# Shaping a minibinder against a Mesorhizobium HD domain protein

The target, an HD domain-containing protein from Mesorhizobium (possibly one domain of it): MSIFYRAAKIAEQAHASQHDKTGGPYIDHCRRVVDAVETIDQKVVAYLHDVLEKSEGWSRAKLEEAGFGPTIAAAVDAMTRREGEDYFAFVRRAASNPLALPVKRADLADNIWQSKQIGASTAKYEEALRILDDEFTK

The starting design, a 92-residue minibinder: MKVKLQIFVELIDRSGRKRSEFVPVEVEAADEEQKKRIEEINDNSWVKATELPDGSWELELRIRGREPRRKRSRDPRDTRTLSEFLKELLSQ

Modelled complex:
């Protein structure tokens, strides 16, 4: 079974009843992030990037047990905000993981798009993108 | 034996819009060892399908650690073309 297929099914199940800011299925947010990144590993991380945050059944260790390996699991963990963590500290921590960085950039871009669809502020996400562009280029 | 796979395909239309799909294919494997090899290839590859001006599609198999391979098809979900990519890699 393809690593992409495993990641997609995990994300679909984890997000089955969840919606993004636009009211659409949360899995569609994940797919848009997948489409915005280039490498195999980036696309797998993109599918899984909110699984630890939005699902009770998953952990970094469980991702490794599911066959994704330590590099992908670490990147998904880096994409997961910790309890009480300052948002911009989280952004910098995610950006410090080389595999997570392009996924976080795509995730922020999608959140900006979603916010625009509902007339919500994009300021937080735009500042996060500026941090990535100024401090973590490439 | 028949190996049933899901091939990850990213479609890029002429406007540049992207979407991803899984396309089911079947590939013949001579034995269990060859089956494991094809599954490993599938784990390390994906297809980029780009729509051309004439309405056909360029399918590019991208595989970790190897040069990309290209085929042309009238259908970006053409299971024959997709299975041929995998069969050709088994020959190497």
């Amino acid at each position: 079974m393809s690593i992409f297929y495993r990641a997609a099914k995990i994300a679909e199940q984890a997000h089955a009843s969840q919606h993004d800011k636009t009211g659409g299925p949360y899995i569609d947010h994940c797919r848009r992030v997948v489409d915005a990144v280039e490498t195999i590993d980036q696309k797998v991380v993109a599918y899984l990037h909110d699984v630890l945050e939005k699902s009770e059944g998953w952990s970094r260790a469980k991702l490794e047990e599911a066959g994704f390996g330590p590099t992908i699991a670490a990147a998904v963990d880096a994409m997961t905000r910790r309890e009480g963590e300052d948002y911009f500290a989280f952004v910098r921590r995610a950006a410090s993981n080389p595999l997570a960085l392009p996924v976080k950039r795509a995730d922020l871009a999608d959140n900006i798009w979603q916010s625009k669809q509902i007339g919500a502020s994009t300021a937080k996400y735009e500042e996060a993108l500026r941090i990535l562009d100024d401090e973590f280029t490439k | 034996m028949k190996v049933k796979l899901q091939i990850f395909v990213e479609l890029i239309d002429r406007s540049g819009r992207k979407r991803s799909e899984f396309v089911p294919v079947e590939v013949e494997a001579a034995d269990e060892e060859q089956k494991k090899r094809i599954e490993e290839i599938n784990d390390n590859s994906w297809v980029k399908a780009t729509e051309l001006p004439d309405g056909s599609w360029e399918l590019e198999l991208r595989i970790r650690g190897r040069e990309p391979r290209r085929k042309r098809s009238r259908d970006p979900r053409d299971t024959r073309t997709l299975s041929e990519f995998l069969k050709e890699l088994l020959s190497q």

The site includes the target's N-terminus, a hydrophobic patch around F4, Y5, A8, I40 and Y47, and the charged D35, E38, D41 and K43. The binder rests Q6, F8, F22 and W46 against the patch from its strands. Its E10, K18 and S20 gather near target D35, its D43 hydrogen-bonds to the backbone of target I3, and its R64 pairs with target D41.

Every structure and every change in binding here is computed, not measured. Each variant is built from, and compared with, the best design so far, which we call the working design.

## The binder's strand face

With Q6->W, F8->I and S20->R, the predicted interface is far less stable. Originally Q6 lies against target Y5, F8 against target F4, K43 and Y47, and S20 hydrogen-bonds to target D35. The variant has no reliable docked structure. Losing a flat ring or adding bulk on either side of it could each spoil the fit, so the starting design stays.

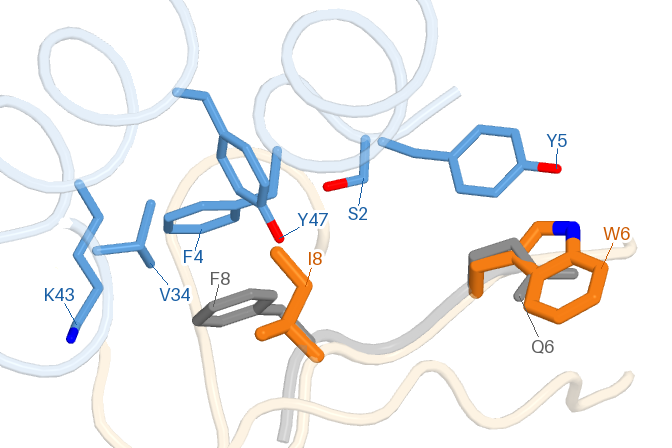
Q6->W and F8->I, overlaid on the earlier pose near target F4, Y5, K43 and Y47, with old side chains gray, new ones orange and target residues blue. Only one of the repeated predictions is pictured each time, with dashes for its possible hydrogen bonds; some don't hold up in repeat predictions, and the text doesn't count them.

When Q6->Y and S20->N are introduced, the modelled complex is about as tight as before. Y6 still leans on target Y5, and N20 keeps the hydrogen bond to target D35 while adding one to Y47. Binder F8 picks up target V34, but binder R64 slips off target I40. Both replacements seem tolerated, though neither is carried forward.

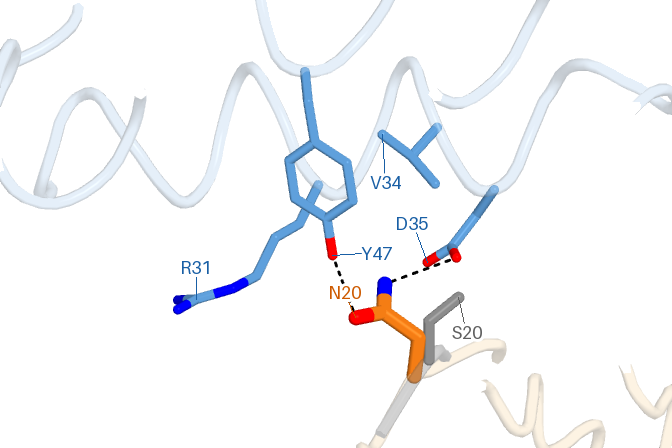
S20->N beside target R31, V34, D35 and Y47.

So here's the deal with the E10->Q, S20->K and F22->T variant: it is predicted to bind worse. It finds no dependable pose, leaving us to reason from the old contacts. Binder E10 forms a salt bridge with target K43, S20 bonds to target D35, and F22 covers target F4, Y5 and A8. Threonine is probably too small to cover that surface, and lysine may be too long for serine's spot. We keep the starting design.

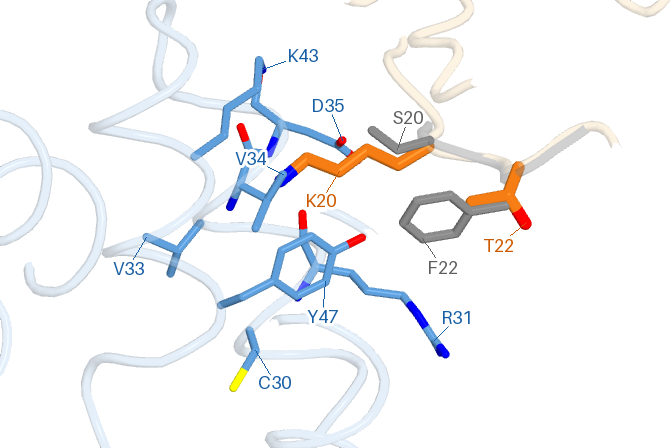
F22->T and S20->K, overlaid on the earlier pose near target V34, D35, K43 and Y47.

In terms of binding, F8->Y, E10->D and W46->E presumably make the binder far inferior to the working design. Its placement on the target becomes uncertain. Binder W46 normally lies over target F4, I40 and K43, and glutamate would put a charge on that largely greasy surface. The extra hydroxyl at 8 and shorter acid at 10 may also cost something. All three are dropped.

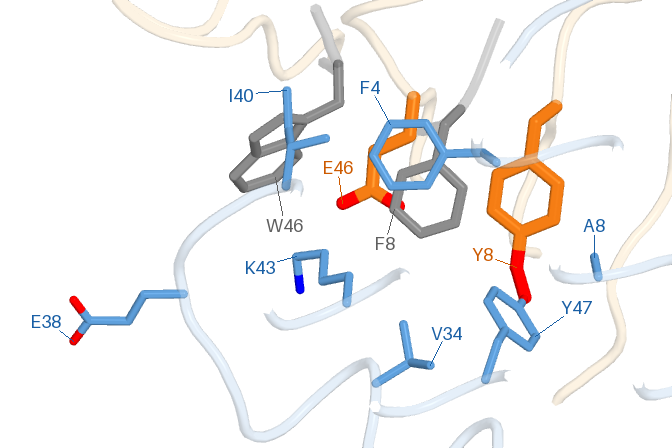
F8->Y and W46->E among target F4, I40, K43 and Y47.

The interface after S20->R and D43->I is plausibly much less stable. No convincing complex emerges. Isoleucine's side chain cannot replace the hydrogen bond from binder D43 to the backbone of target I3. Arginine at 20 might look like a natural partner for target D35, but long basic residues here have only accompanied losses, perhaps for lack of room. The pair is discarded.

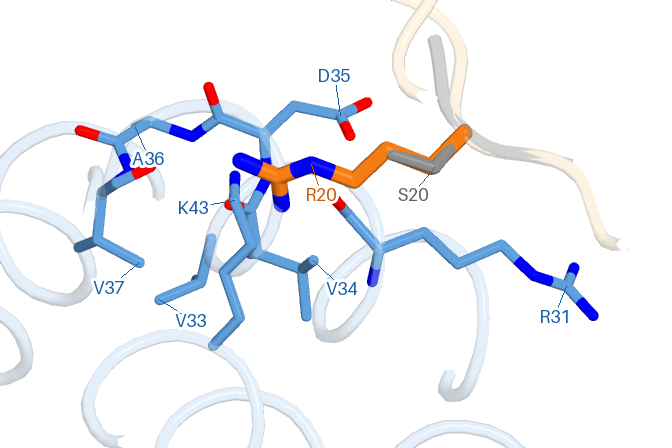
S20->R, overlaid on the earlier pose near target R31, V34, D35 and K43.

With F8->L and S45->A, the predicted complex is weaker. L8 still touches target F4 but no longer reaches K43 or Y47, although binder F22 now meets Y47. Position 45 only grazes target F4 and I40, as serine or alanine. The likelier cause is that leucine fills less space than the phenyl ring, and the starting design stands.

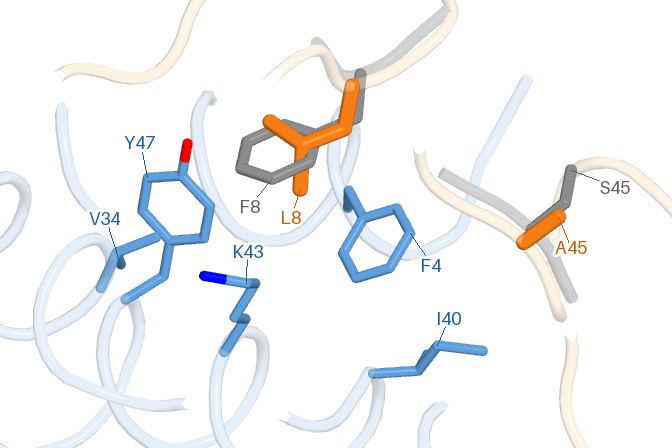
F8->L and S45->A near target F4, V34, I40, K43 and Y47.

## Around target D35 and I40

The E10->Q and N42->D variant is predicted to bind far better. Binder E10 pairs with target K43 but also sits close to the like charge of target D35. Neutral Q10 gives up the salt bridge and hydrogen-bonds to both the side chain and backbone of D35. Binder Q6 also gains target M1, F8 gains target V34, and K48 forms a salt bridge with target E38.

Position 42 only brushes target S2 either way, so turning repulsion into hydrogen bonding is the natural explanation, though it is not isolated. The earlier loss with E10->Q may have come from its companions at 20 and 22. This variant becomes the working design.

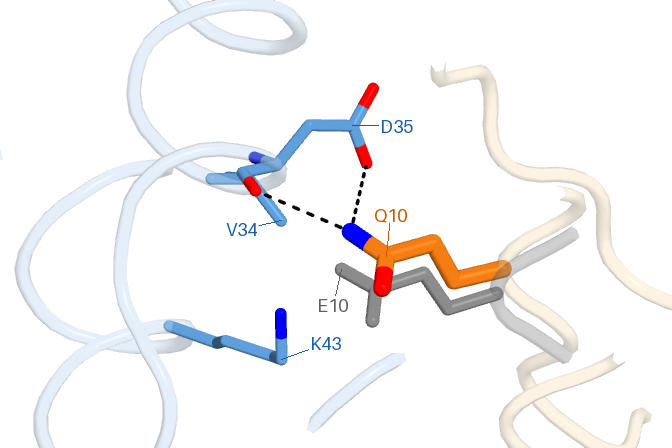
E10->Q beside target V34, D35 and K43.

For binding the target, K4->P and S45->I presumably make the binder superior to the working design. Binder position 4 has no persistent target contact before or after, and I45 only skims target I40. Binder D43 now nestles against target I3, but the contacts do not really explain the gain. Both replacements are carried forward.

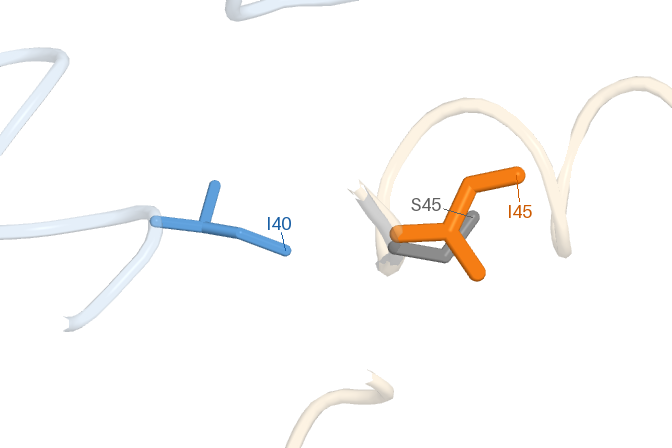
S45->I next to target I40.

After I45->Y and R64->Q, the modelled interface is far less stable. Binder R64 lies along target I40 and forms a salt bridge with D41, whereas the shorter, neutral Q64 merely grazes target T39 and D41. Y45 makes no more of target I40 than isoleucine does, and binder D43 shifts its packing from target I3 to S2. The lost charge pair is the leading suspect, and the working design stays.

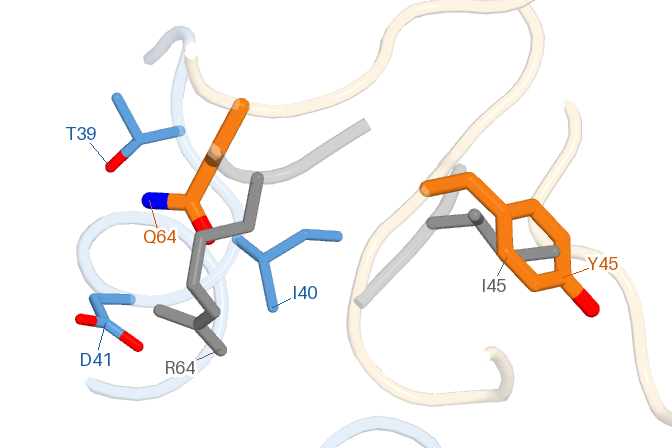
R64->Q and I45->Y near target T39, I40 and D41.

## The hydrophobic center

When F8->E, R19->H and I45->Y are introduced, the complex is expected to be much weaker. No trustworthy binding mode appears. Binder R19 and I45 have only glancing contacts, with target D35 and I40 respectively, while F8 is surrounded by target F4, V34, K43 and Y47. Burying a carboxylate there is probably costly, even with a lysine nearby. None of these is kept.

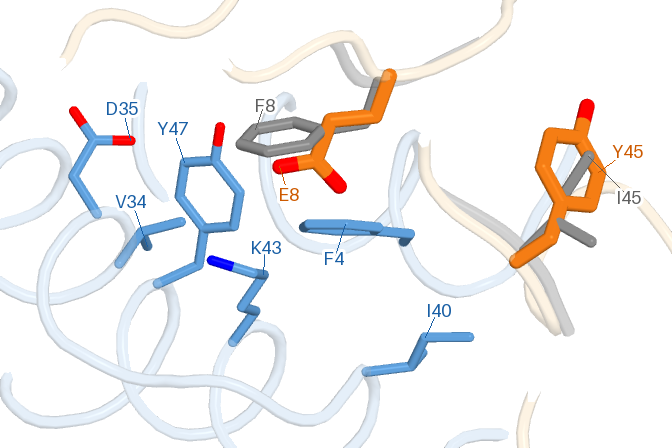
F8->E and I45->Y, overlaid on the earlier pose near target F4, V34, I40, K43 and Y47.

As for the F8->D, S15->R and A30->P variant, it is predicted to bind far worse. It too lacks a credible pose. Binder S15 and A30 sit in loops with no lasting target contact, which points toward the small, charged aspartate replacing F8. An effect on the binder's fold remains possible. The working design is unchanged.

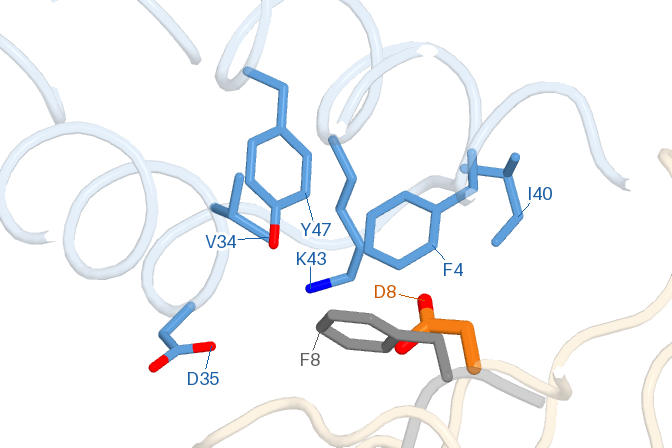
F8->D among target F4, V34, K43 and Y47.

## The target's N-terminus and neighboring patches

D43->N, N44->E and R62->Y presumably leave the binder inferior to the working design at binding the target. Binder N43 preserves the hydrogen bond to the backbone of target I3 and adds packing on S2, while position 44 stays marginal beside target I40. Binder R62, however, has a salt bridge with target E38 that tyrosine cannot make, and binder R64 loses its packing on I40. The missing salt bridge plausibly matters most, and the variant is set aside.

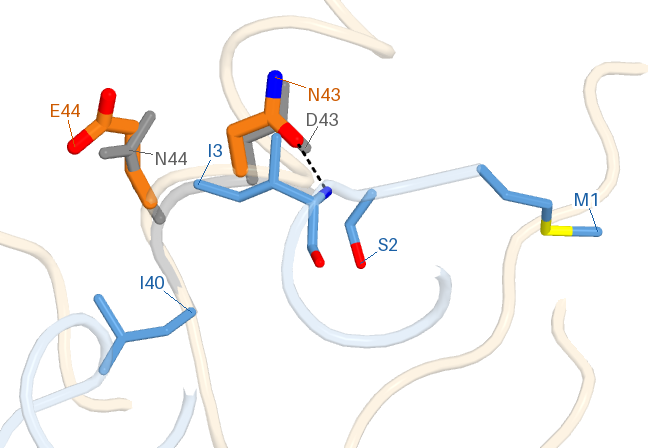
D43->N and N44->E near target M1, S2, I3 and I40.

The interface after S20->G, D43->Q and S56->T is plausibly more stable. G20 hydrogen-bonds to target D35 through its backbone, so it needs no side chain for the job. Binder Q43 keeps the bond to the backbone of target I3 and packs against S2 instead of I3. Position 56 has no steady contact. Binder F22 gains target Y47, while binder R64 again leaves target I40.

Glycine may let the strand settle closer, but the credit cannot be divided. All three replacements enter the working design.

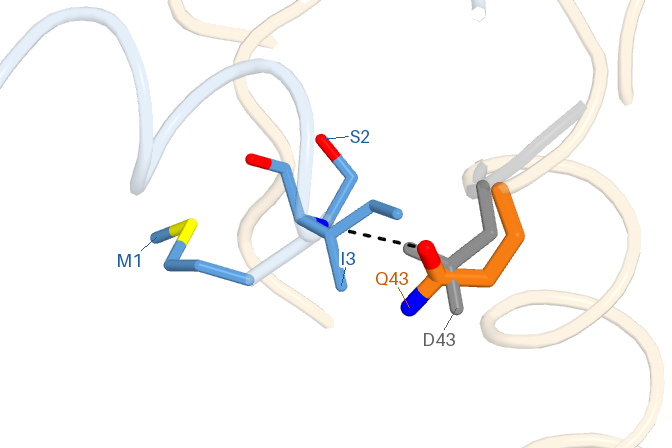
D43->Q beside target M1, S2 and I3.

With Q6->W and D42->L, the computed complex is far weaker. Binder Q6 fits against target M1 and Y5, and D42 lightly touches target M1 and S2, but the variant cannot be placed reliably. Both variants containing W6 have fared badly while Y6 is tolerated, hinting that the larger ring does not fit. Leucine at 42 could contribute too. Neither is retained.

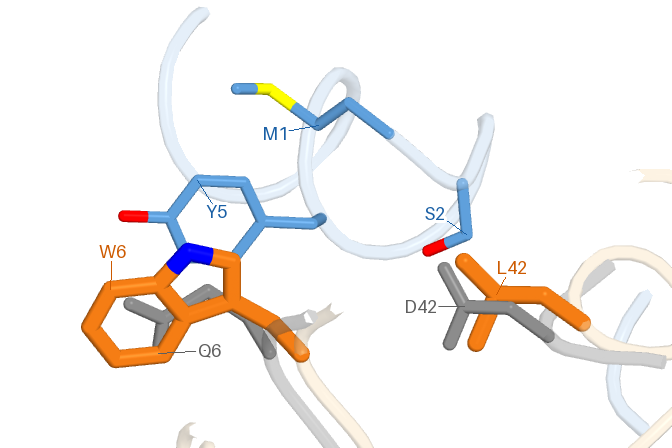
Q6->W and D42->L near target M1, S2 and Y5.

## The aromatic patch

Here's the deal with P4->F and F22->R: the variant is predicted to bind much worse. No well-defined complex results. In the working design, binder P4 now rests on target M1, and F22 spans target F4, Y5, A8 and Y47. Arginine brings a flexible, charged chain to a surface that seems suited to a nonpolar ring, and phenylalanine at 4 may crowd M1. The working design stays.

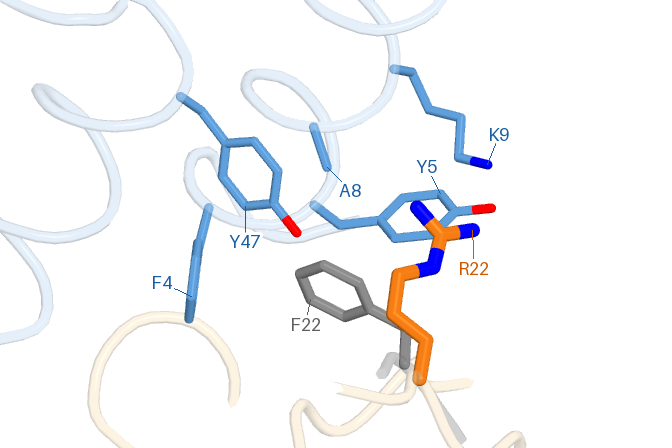
F22->R, overlaid on the earlier pose near target F4, Y5, A8 and Y47.

In terms of binding, F8->D and I45->V presumably make the binder far inferior to the working design. D8 keeps contact with target F4 and finds a salt bridge with target R31, but loses V34 and K43. Binder Q10 and K18 add contacts with target D35, yet G20 loses its bond to D35 and F22 lets go of target Y47. V45 skims target I40 much as before. The new polar contacts apparently cannot repay the lost packing, so the variant is dropped.

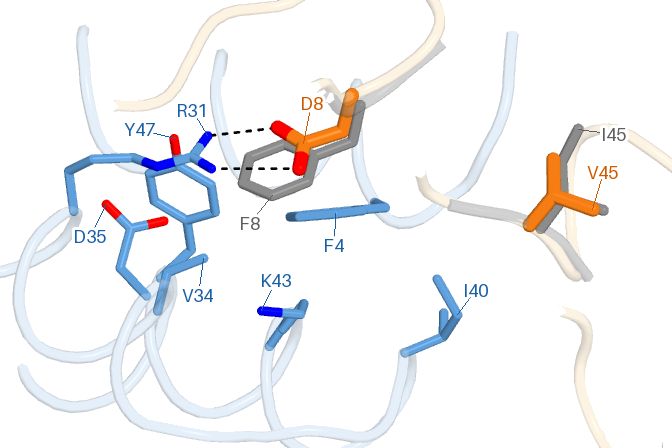
F8->D and I45->V near target F4, R31, V34, I40 and K43.

## What this target wants

The best design overall carries K4->P, E10->Q, S20->G, N42->D, D43->Q, S45->I and S56->T. It has a confidently modelled interface and is predicted to bind far better than the start.

Its sequence: MKVPLQIFVQLIDRSGRKRGEFVPVEVEAADEEQKKRIEEIDQNIWVKATELPDGTWELELRIRGREPRRKRSRDPRDTRTLSEFLKELLSQ

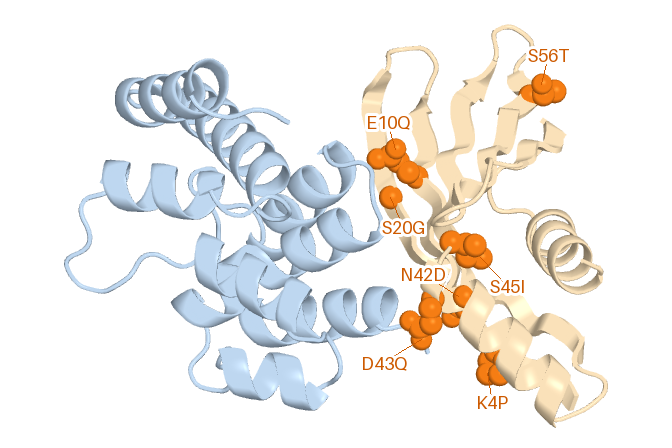
The whole final complex, with the target pale blue, the binder pale orange and side chains that differ from the start as orange spheres.

The predictions favor an aromatic core, with binder F8 and F22 on the patch around target F4, and binder W46 over target I40 and K43. Every variant that alters one of these loses ground, though always alongside other replacements.

Near target D35, they favor a neutral hydrogen-bonding glutamine at binder position 10 and something small at 20: glycine in the best design, with serine or asparagine also workable. At the target's N-terminus, they favor a polar residue such as glutamine at binder position 43 to bond with the backbone of target I3. Around the rim, they favor positive side chains, with binder K48 and R62 facing target E38, and binder R64 facing target D41.

In the binder, the predictions argue against charged or smaller residues in the aromatic core, an acid at 10, lysine or arginine at 20, tryptophan at 6, and giving up the arginines at 62 and 64.